Side-chain substitutions in a minibinder against holo-[acyl-carrier-protein] synthase

A surface that mixes hydrophobic and charged side chains poses two problems at once: a binder has to cover the nonpolar groups while leaving the neighbouring charges either solvated or paired. The site considered here, on holo-[acyl-carrier-protein] synthase from an unclassified member of Candidatus Omnitrophota, is a largely helical surface of this kind. All structures and effects on binding described below came from a structure prediction model, and none was measured in the laboratory.

Target sequence: MVIGVGVDIVKVVRVKKIVEEWGDVFLNRIFSKEELDSFYRGKIYYQQIAGRFAAKEAIMKAIPQRYGIWFKDIIILHHPDGAPYCKFTKDIEIEIFISITHIEEYAIACVVAQKGS

Starting binder, 93 residues: LEELYRMLDSVEDIEELRLIAPVAAEEINEAPPEEVTKDVAQQLIERQLVFVDRFLSGAAAERQREILAEVPKSGDLKEAVMESFPALWWNAN

Predicted starting complex, target first:
């Protein structure tokens, strides 16, 4: 049963500004070490960060607030084929389906939350 | 916490606020309770009130102001001020 849908859009330039100014102060509070180790370095670095941030916001919008899910509770990684997936640091019986895309200026994430598949 | 003040003071728009509010929540959560004094909490409240005045309106602004008014009355000051930042994030969305 679908219990929620979330969508979010993030400006890459805002993420770039914050990461360049604050670095690990920002990154370590939003992302787990596992997530940070998975970021590709290169031209899409800030787009990746923006996309995963948008995905975390979309997940929180898709899940009822009573679950108390916050940024560090969500771990977003990619399968070998590149598809994103979510796992939680808490024991939650919610299935999360994620799509992330970026263009030069924006990253967009769309999420469906399901329970009792 | 001094770096948190500088970070909050650097926020220029609602999109940056959404990026920074989670950082503030985590910084406060990890601080020792004795460092979140009444003066520190007041400094964090005042900065949030600036954000409310600059970036929020209507019901979202009223909800955040109500939350902030209750922080000094809490029996657990650190937890109250920490939780006001996730609330700010929600009211900014």

In the starting model, the binder's second helix lay across the site, with its first helix against target Trp22 and its fifth against target Met60 and Trp70. Each round applied a set of substitutions to the template, meaning the best design up to that point.

Round 1 combined D13V and E27N. Binder Asp13, in a loop, had formed a salt bridge with target Arg14, and Glu27, in helix 2, another with target Arg29. Versus the template, the variant was predicted to be a far weaker binder. It could not be placed reliably on the target, perhaps because two acidic groups facing arginines had been removed together.

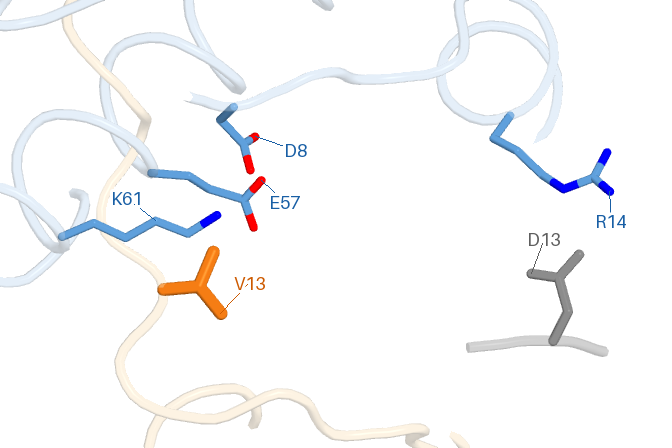
D13V laid onto the template's pose, with the old side chain in gray, the new one in orange and target Asp8, Arg14, Glu57 and Lys61 in blue. In every panel, a dashed line is a polar contact in that particular model; the description keeps to bonds found in a majority of the models.

Round 2 introduced E15Y and L19Y in helix 2. Glu15 had paired with target Lys11 and Arg14, while Leu19 sat among target Arg14, Val15, Phe26 and Phe53. The variant was expected to bind less tightly than the template. Tyr19 kept the leucine's neighbours and added target Val10, whereas Tyr15 rested on Arg14 without either salt bridge. The lost charge pairs, or a bulky phenol in a mostly nonpolar pocket, may have been responsible.

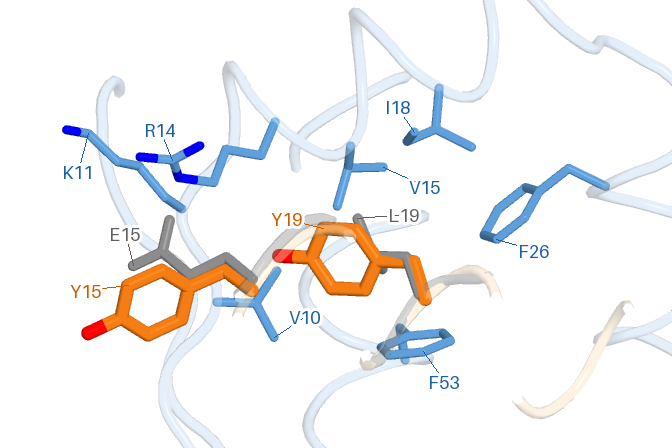
L19Y and E15Y beside target Val10, Lys11, Arg14, Val15, Phe26 and Phe53.

Round 3 paired M7Q with P22I. Met7, in helix 1, had lain against target Trp22 and Val25, and Pro22, in helix 2, against target Ile30, Trp70 and Phe71. The variant's computed binding was much worse. No dependable binding geometry emerged. A polar amide may have suited the first patch poorly, or a branched side chain may have crowded the second.

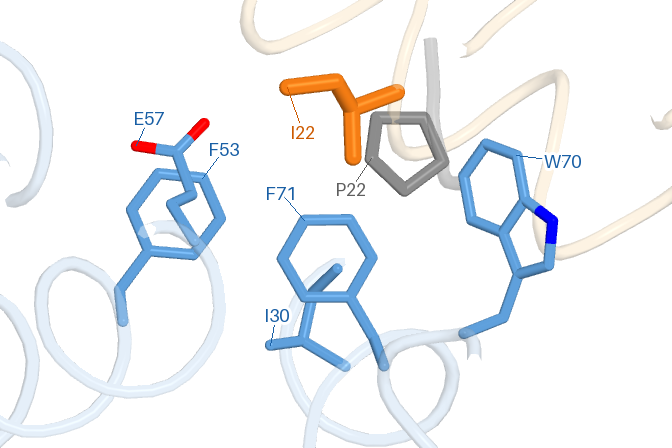
P22I among target Ile30, Phe53, Glu57, Trp70 and Phe71.

Round 4 made D13Q, E26D and E30L. Asp13 had paired with target Arg14; in helix 2, Glu26 had touched target Arg29 and Lys72, and Glu30 had formed a salt bridge with Arg29. The variant was predicted to be a much weaker binder than the template. Its position on the target was uncertain, plausibly because two salt bridges were eliminated and a third acid was shortened.

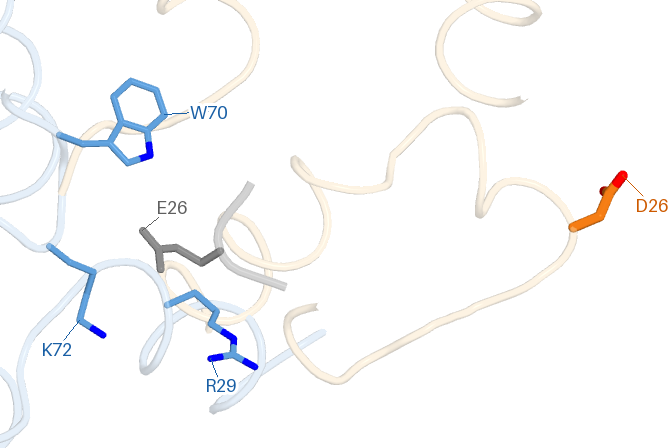
E26D laid onto the template's pose, near target Arg29, Trp70 and Lys72.

In round 5, E26Y and E30W replaced the same two glutamates beside target Arg29 with aromatic residues. The variant was expected to bind far less tightly than the template, and it had no well-defined pose. Aromatic rings can stack on arginine, but here they apparently did not make up for the carboxylates.

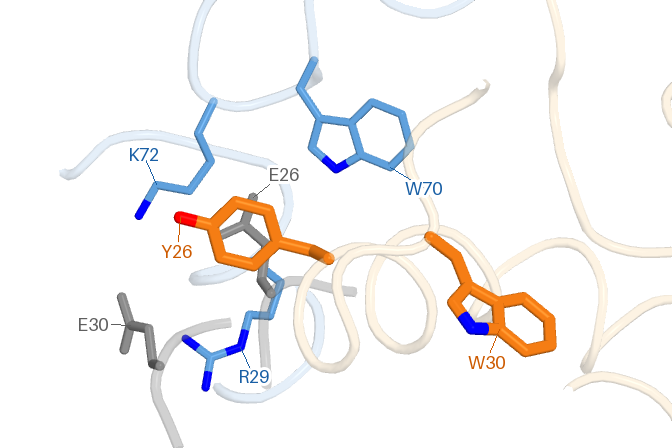
E26Y and E30W with target Arg29, Trp70 and Lys72.

Round 6 combined A25M and E30Y. Ala25, in helix 2, had only grazed target Trp70, while Glu30 had paired with target Arg29. Modelled binding was much worse. Again, no convincing arrangement was found. The result fitted a need for the acid at position 30, although added bulk at position 25 could also have contributed.

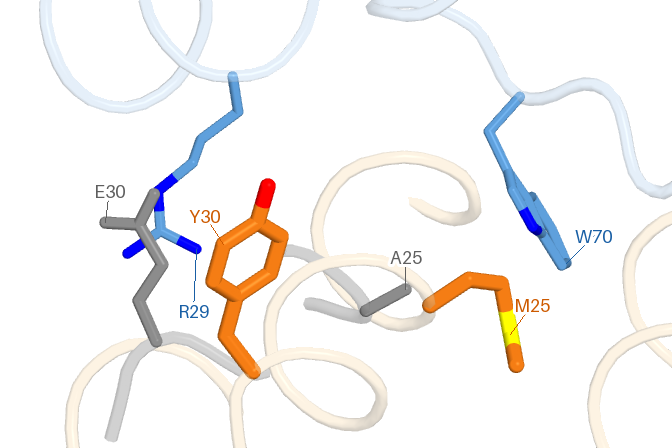
A25M and E30Y next to target Arg29 and Trp70.

Round 7 introduced E3K and L19Q. Glu3, in helix 1, had rested on target Trp22, and Leu19 had occupied the pocket lined by target Val15, Phe26 and Phe53. Against the template, this was expected to be a far weaker binder. Its contacts could not be assigned with confidence. Burying an amide in the leucine's place was a likely cost, inseparable here from the charge reversal at position 3.

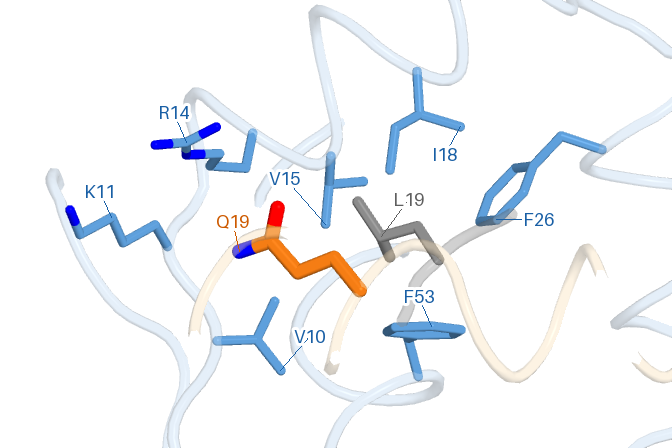
L19Q surrounded by target Arg14, Val15, Ile18, Phe26 and Phe53.

Round 8 made L19I, in that same pocket, and W90V in helix 5, where Trp90 had covered target Met60, Lys61 and Gln65. The variant was predicted to bind much less tightly than the template. Ile19 exchanged contact with target Val15 for Ile18, and Val90 scarcely reached Gln65. The salt bridges from binder Glu15 to target Lys11 and from binder Arg18 to target Glu57 also disappeared. Branching at position 19 may have shifted helix 2, and valine was probably too short for position 90.

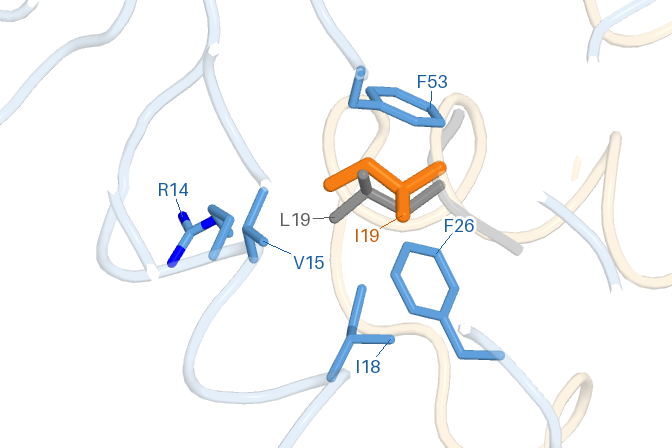
L19I with target Arg14, Val15, Ile18, Phe26 and Phe53.

Round 9 brought together S10R, E26M and W89K. Ser10, in helix 1, had brushed target Glu21 and Trp22, and Glu26 had touched target Arg29 and Lys72. Trp89, in helix 5, had hydrogen-bonded to target Glu57 while nestling against Met60, Trp70 and Phe71. The variant was computed to bind far worse, and no reliable complex was obtained. Loss of the indole was a plausible cause, since lysine cannot reproduce its broad nonpolar face.

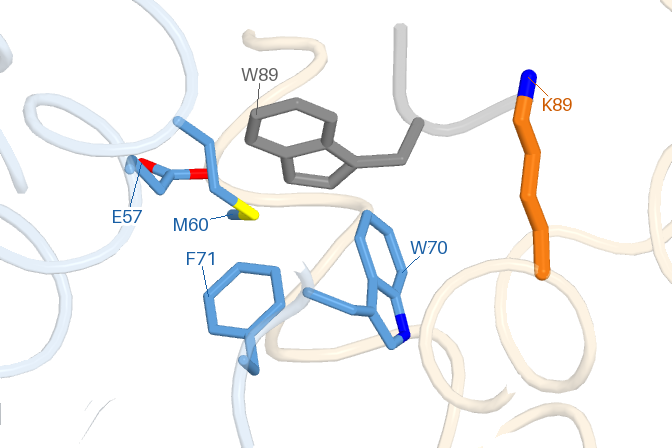
W89K laid onto the template's pose, among target Glu57, Met60, Trp70 and Phe71.

Round 10 applied M7S and P22W, changing the methionine beside target Trp22 and Val25 and the proline beside target Ile30, Trp70 and Phe71. Versus the template, the variant was predicted to be much the weaker binder. It lacked a credible pose. As in round 3, either lost hydrophobic contact at position 7 or excess volume at position 22 could have explained this.

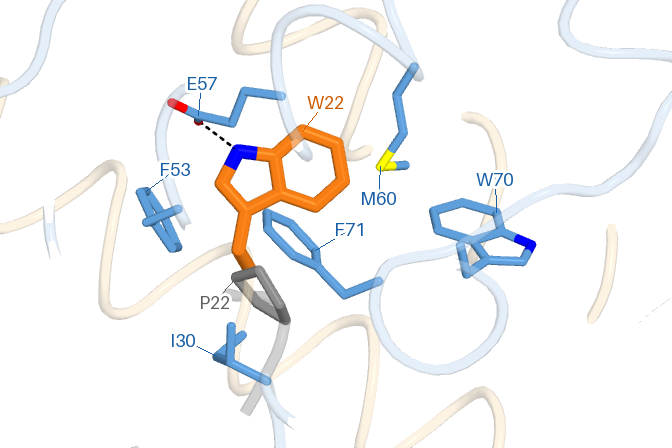
P22W near target Ile30, Phe53, Met60, Trp70 and Phe71.

Round 11 made E15W, V23D and E27Q along helix 2. Glu15 had paired with target Lys11 and Arg14, Val23 had contacted target Phe26, Arg29 and Ile30, and Glu27 had paired with Arg29. The variant was expected to bind far less tightly than the template. Its placement was unresolved. A carboxylate pressed against phenylalanine and isoleucine seemed the most obvious liability, though it was not tested alone.

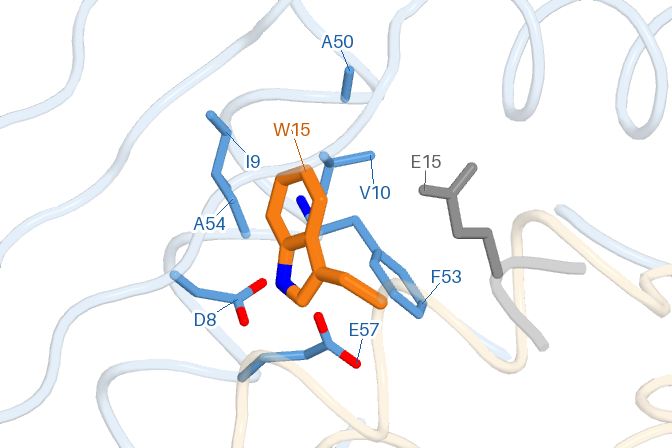
E15W laid onto the template's pose, near target Asp8, Ile9, Val10, Phe53 and Glu57.

Round 12 introduced E12M and D13L in the loop after helix 1, where Glu12 and Asp13 had formed salt bridges with target Lys17 and Arg14, respectively. Predicted binding was much worse. The variant could not be positioned with confidence, suggesting that this basic edge of the target preferred acidic partners to hydrophobic ones. The starting design remained the template.

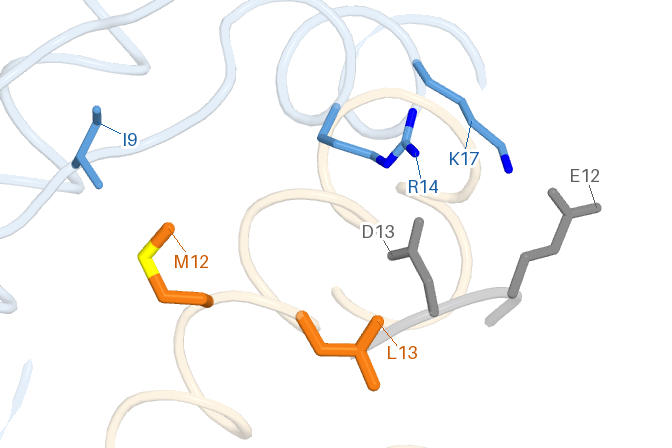
E12M and D13L laid onto the template's pose, with target Ile9, Arg14 and Lys17.

Round 13 combined E15T and P86Q. Glu15 had paired with target Lys11 and Arg14, and Pro86, in helix 5, had leaned on target Trp70. Versus the template, the variant was predicted to be the stronger binder, and both substitutions were carried forward. Thr15 touched Arg14, and Gln86 stayed on Trp70. Elsewhere, binder Glu16 gained a salt bridge to target Arg14, binder Arg18 a hydrogen bond to the backbone of target Ile9, and binder Asn93 one to target Glu57. Unlike the aromatics tried at position 15, a small threonine may have let its neighbours settle closer, although Gln86 could equally have contributed.

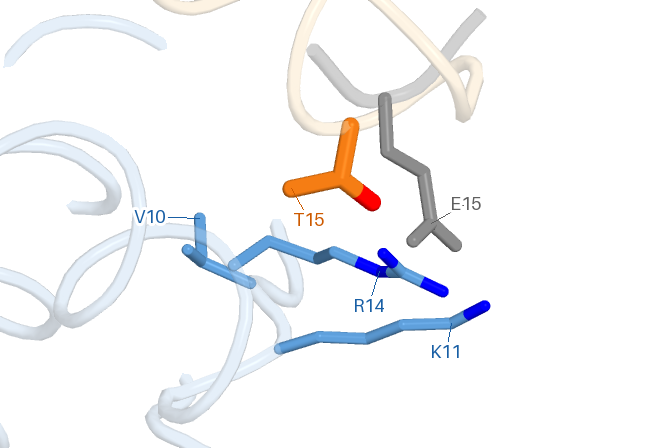
E15T beside target Val10, Lys11 and Arg14.

Round 14 made S10T and E16R. In the new template, Ser10 had a backbone hydrogen bond with target Lys17, and Glu16, in helix 2, bridged target Arg14 and Lys17 while touching Ile18. The variant was expected to bind much less tightly than the template. Arg16 kept the Ile18 contact but paired with target Glu21, Thr10 only skimmed target Trp22, and binder Arg18 lost its bond to target Ile9. Placing a cation between two basic residues probably outweighed the new packing of binder Ala25 and Glu27 against target Trp70 and Arg29.

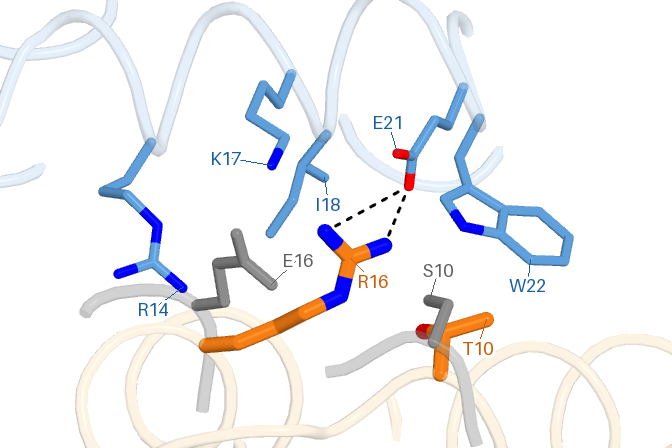
E16R and S10T with target Arg14, Lys17, Ile18, Glu21 and Trp22.

Round 15 introduced E66R, W90R and N93Q. Glu66, in helix 4, had made no consistent target contact, Trp90 had covered target Met60, Lys61 and Gln65, and the terminal Asn93 had hydrogen-bonded to target Glu57 and Lys61. The variant was predicted to bind better, and it became the template. Arg90 lay along Gln65 and hydrogen-bonded to it, Gln93 kept both of the asparagine's partners, and Arg66 found none. Arginine may have offered the reach that valine lacked at position 90, but the gain could not be assigned to one substitution.

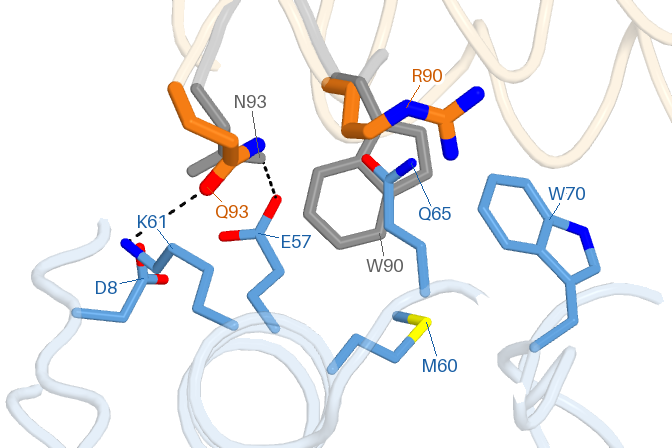
N93Q and W90R near target Glu57, Met60, Lys61 and Gln65.

Round 16 paired E16V with Q93N. Glu16 had bridged target Arg14 and Lys17, and Gln93 had hydrogen-bonded to target Glu57 and Lys61. The variant was modelled as a far weaker binder than the template. Val16 hardly met the target, and Asn93 kept its hydrogen bond only to Glu57. Binder Ser10, Asp13 and Leu19 also lost their respective contacts with target Lys17, Lys11 and Ile18. Because earlier templates had tolerated Asn93, removal of Glu16 was the likelier cause.

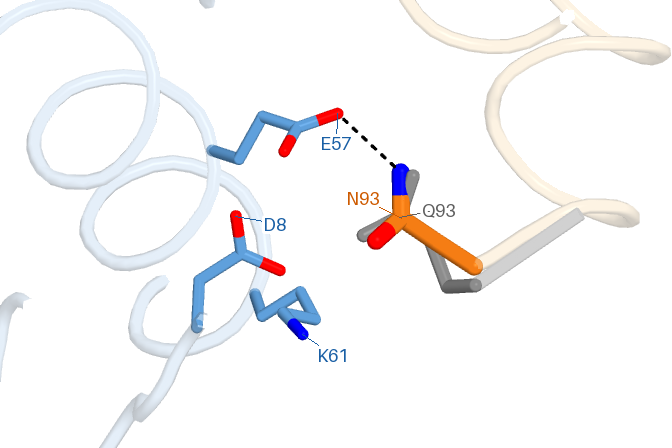
Q93N beside target Asp8, Glu57 and Lys61.

Round 17 made E27D and Q86R. Glu27 had formed a salt bridge with target Arg29, and Gln86 had rested on target Trp70. The variant was predicted to bind far less tightly than the template. No trustworthy pose was available to explain why; aspartate's poor helix propensity and arginine's bulk or charge were both possibilities.

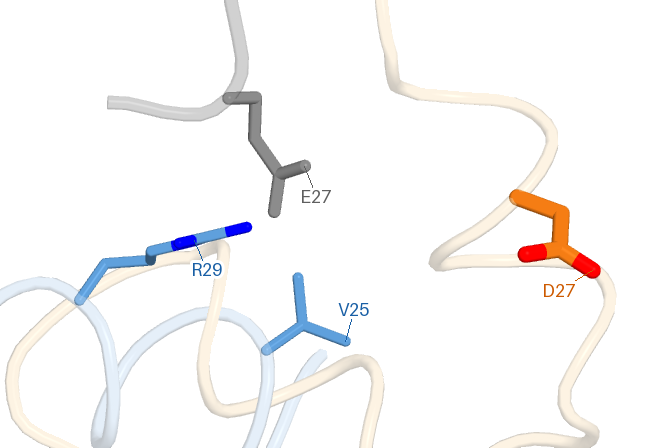
E27D laid onto the template's pose, with target Val25 and Arg29.

Round 18 combined L1P and E27I. Leu1, at the amino terminus, had no persistent target contact, and Glu27 still paired with target Arg29. The variant was expected to bind better, and both substitutions were kept. Ile27 packed against Arg29, binder Val23 exchanged contact with Arg29 for target Val25, and Pro1 remained unengaged. The Glu27 salt bridge was therefore dispensable in the model, perhaps because isoleucine covered the arginine's aliphatic stem better than the asparagine, glutamine or aspartate tried earlier. An effect of Pro1 was not excluded.

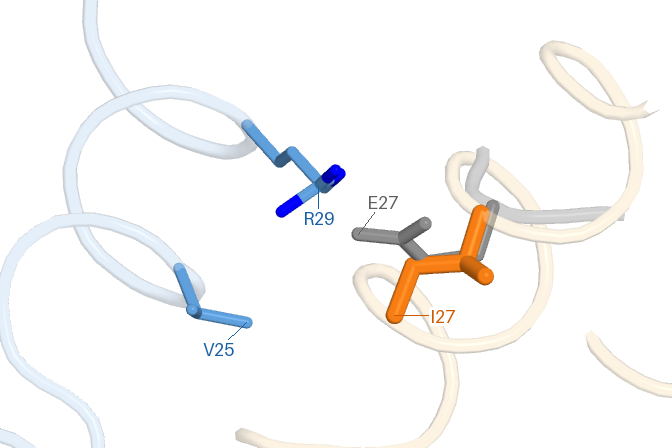
E27I next to target Val25 and Arg29.

The best design overall came from round 18 and carried L1P, E15T, E27I, E66R, P86Q, W90R and N93Q. It was predicted to bind far better than the starting design, with a confidently modelled interface.

Final sequence: PEELYRMLDSVEDITELRLIAPVAAEIINEAPPEEVTKDVAQQLIERQLVFVDRFLSGAAAERQRRILAEVPKSGDLKEAVMESFQALWRNAQ

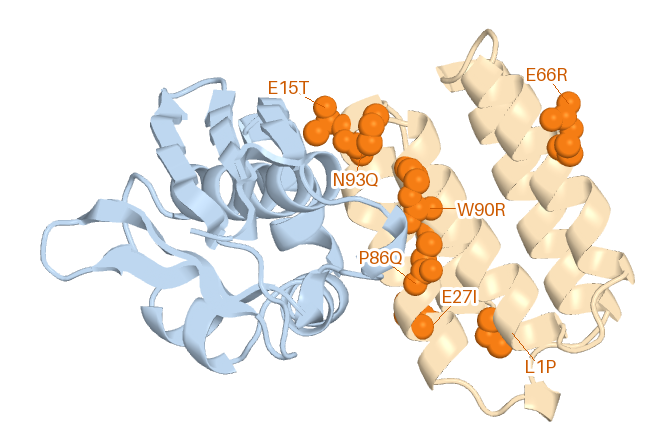
The whole final complex, with the target in pale blue, the binder in pale orange and side chains that differ from the start as orange spheres.

Taken together, the predictions favored a compact hydrophobic centre: binder Leu19 against target Val15, Ile18, Phe26 and Phe53, binder Pro22 against target Ile30, Trp70 and Phe71, and binder Val23 against target Val25, Phe26 and Ile30. On the flanks, binder Met7 covered target Trp22, and binder Trp89 combined aromatic packing with a hydrogen bond to target Glu57. Around these, the predictions favored acids at binder positions 12, 13 and 16, facing target Lys11, Arg14 and Lys17, and at 26 and 30, facing target Arg29. Binder Arg18 complemented target Asp8 and Glu57.

The preferred designs also had a small residue at binder position 15, an aliphatic one at 27, glutamine at 86 and long hydrogen-bonding side chains at 90 and 93. The changes to avoid, on these predictions, were polar or oversized residues in the hydrophobic centre, a short side chain at 90, and loss of the acids at 13, 16 and 30. Because every round changed several residues, each of these preferences remained an inference from combined substitutions.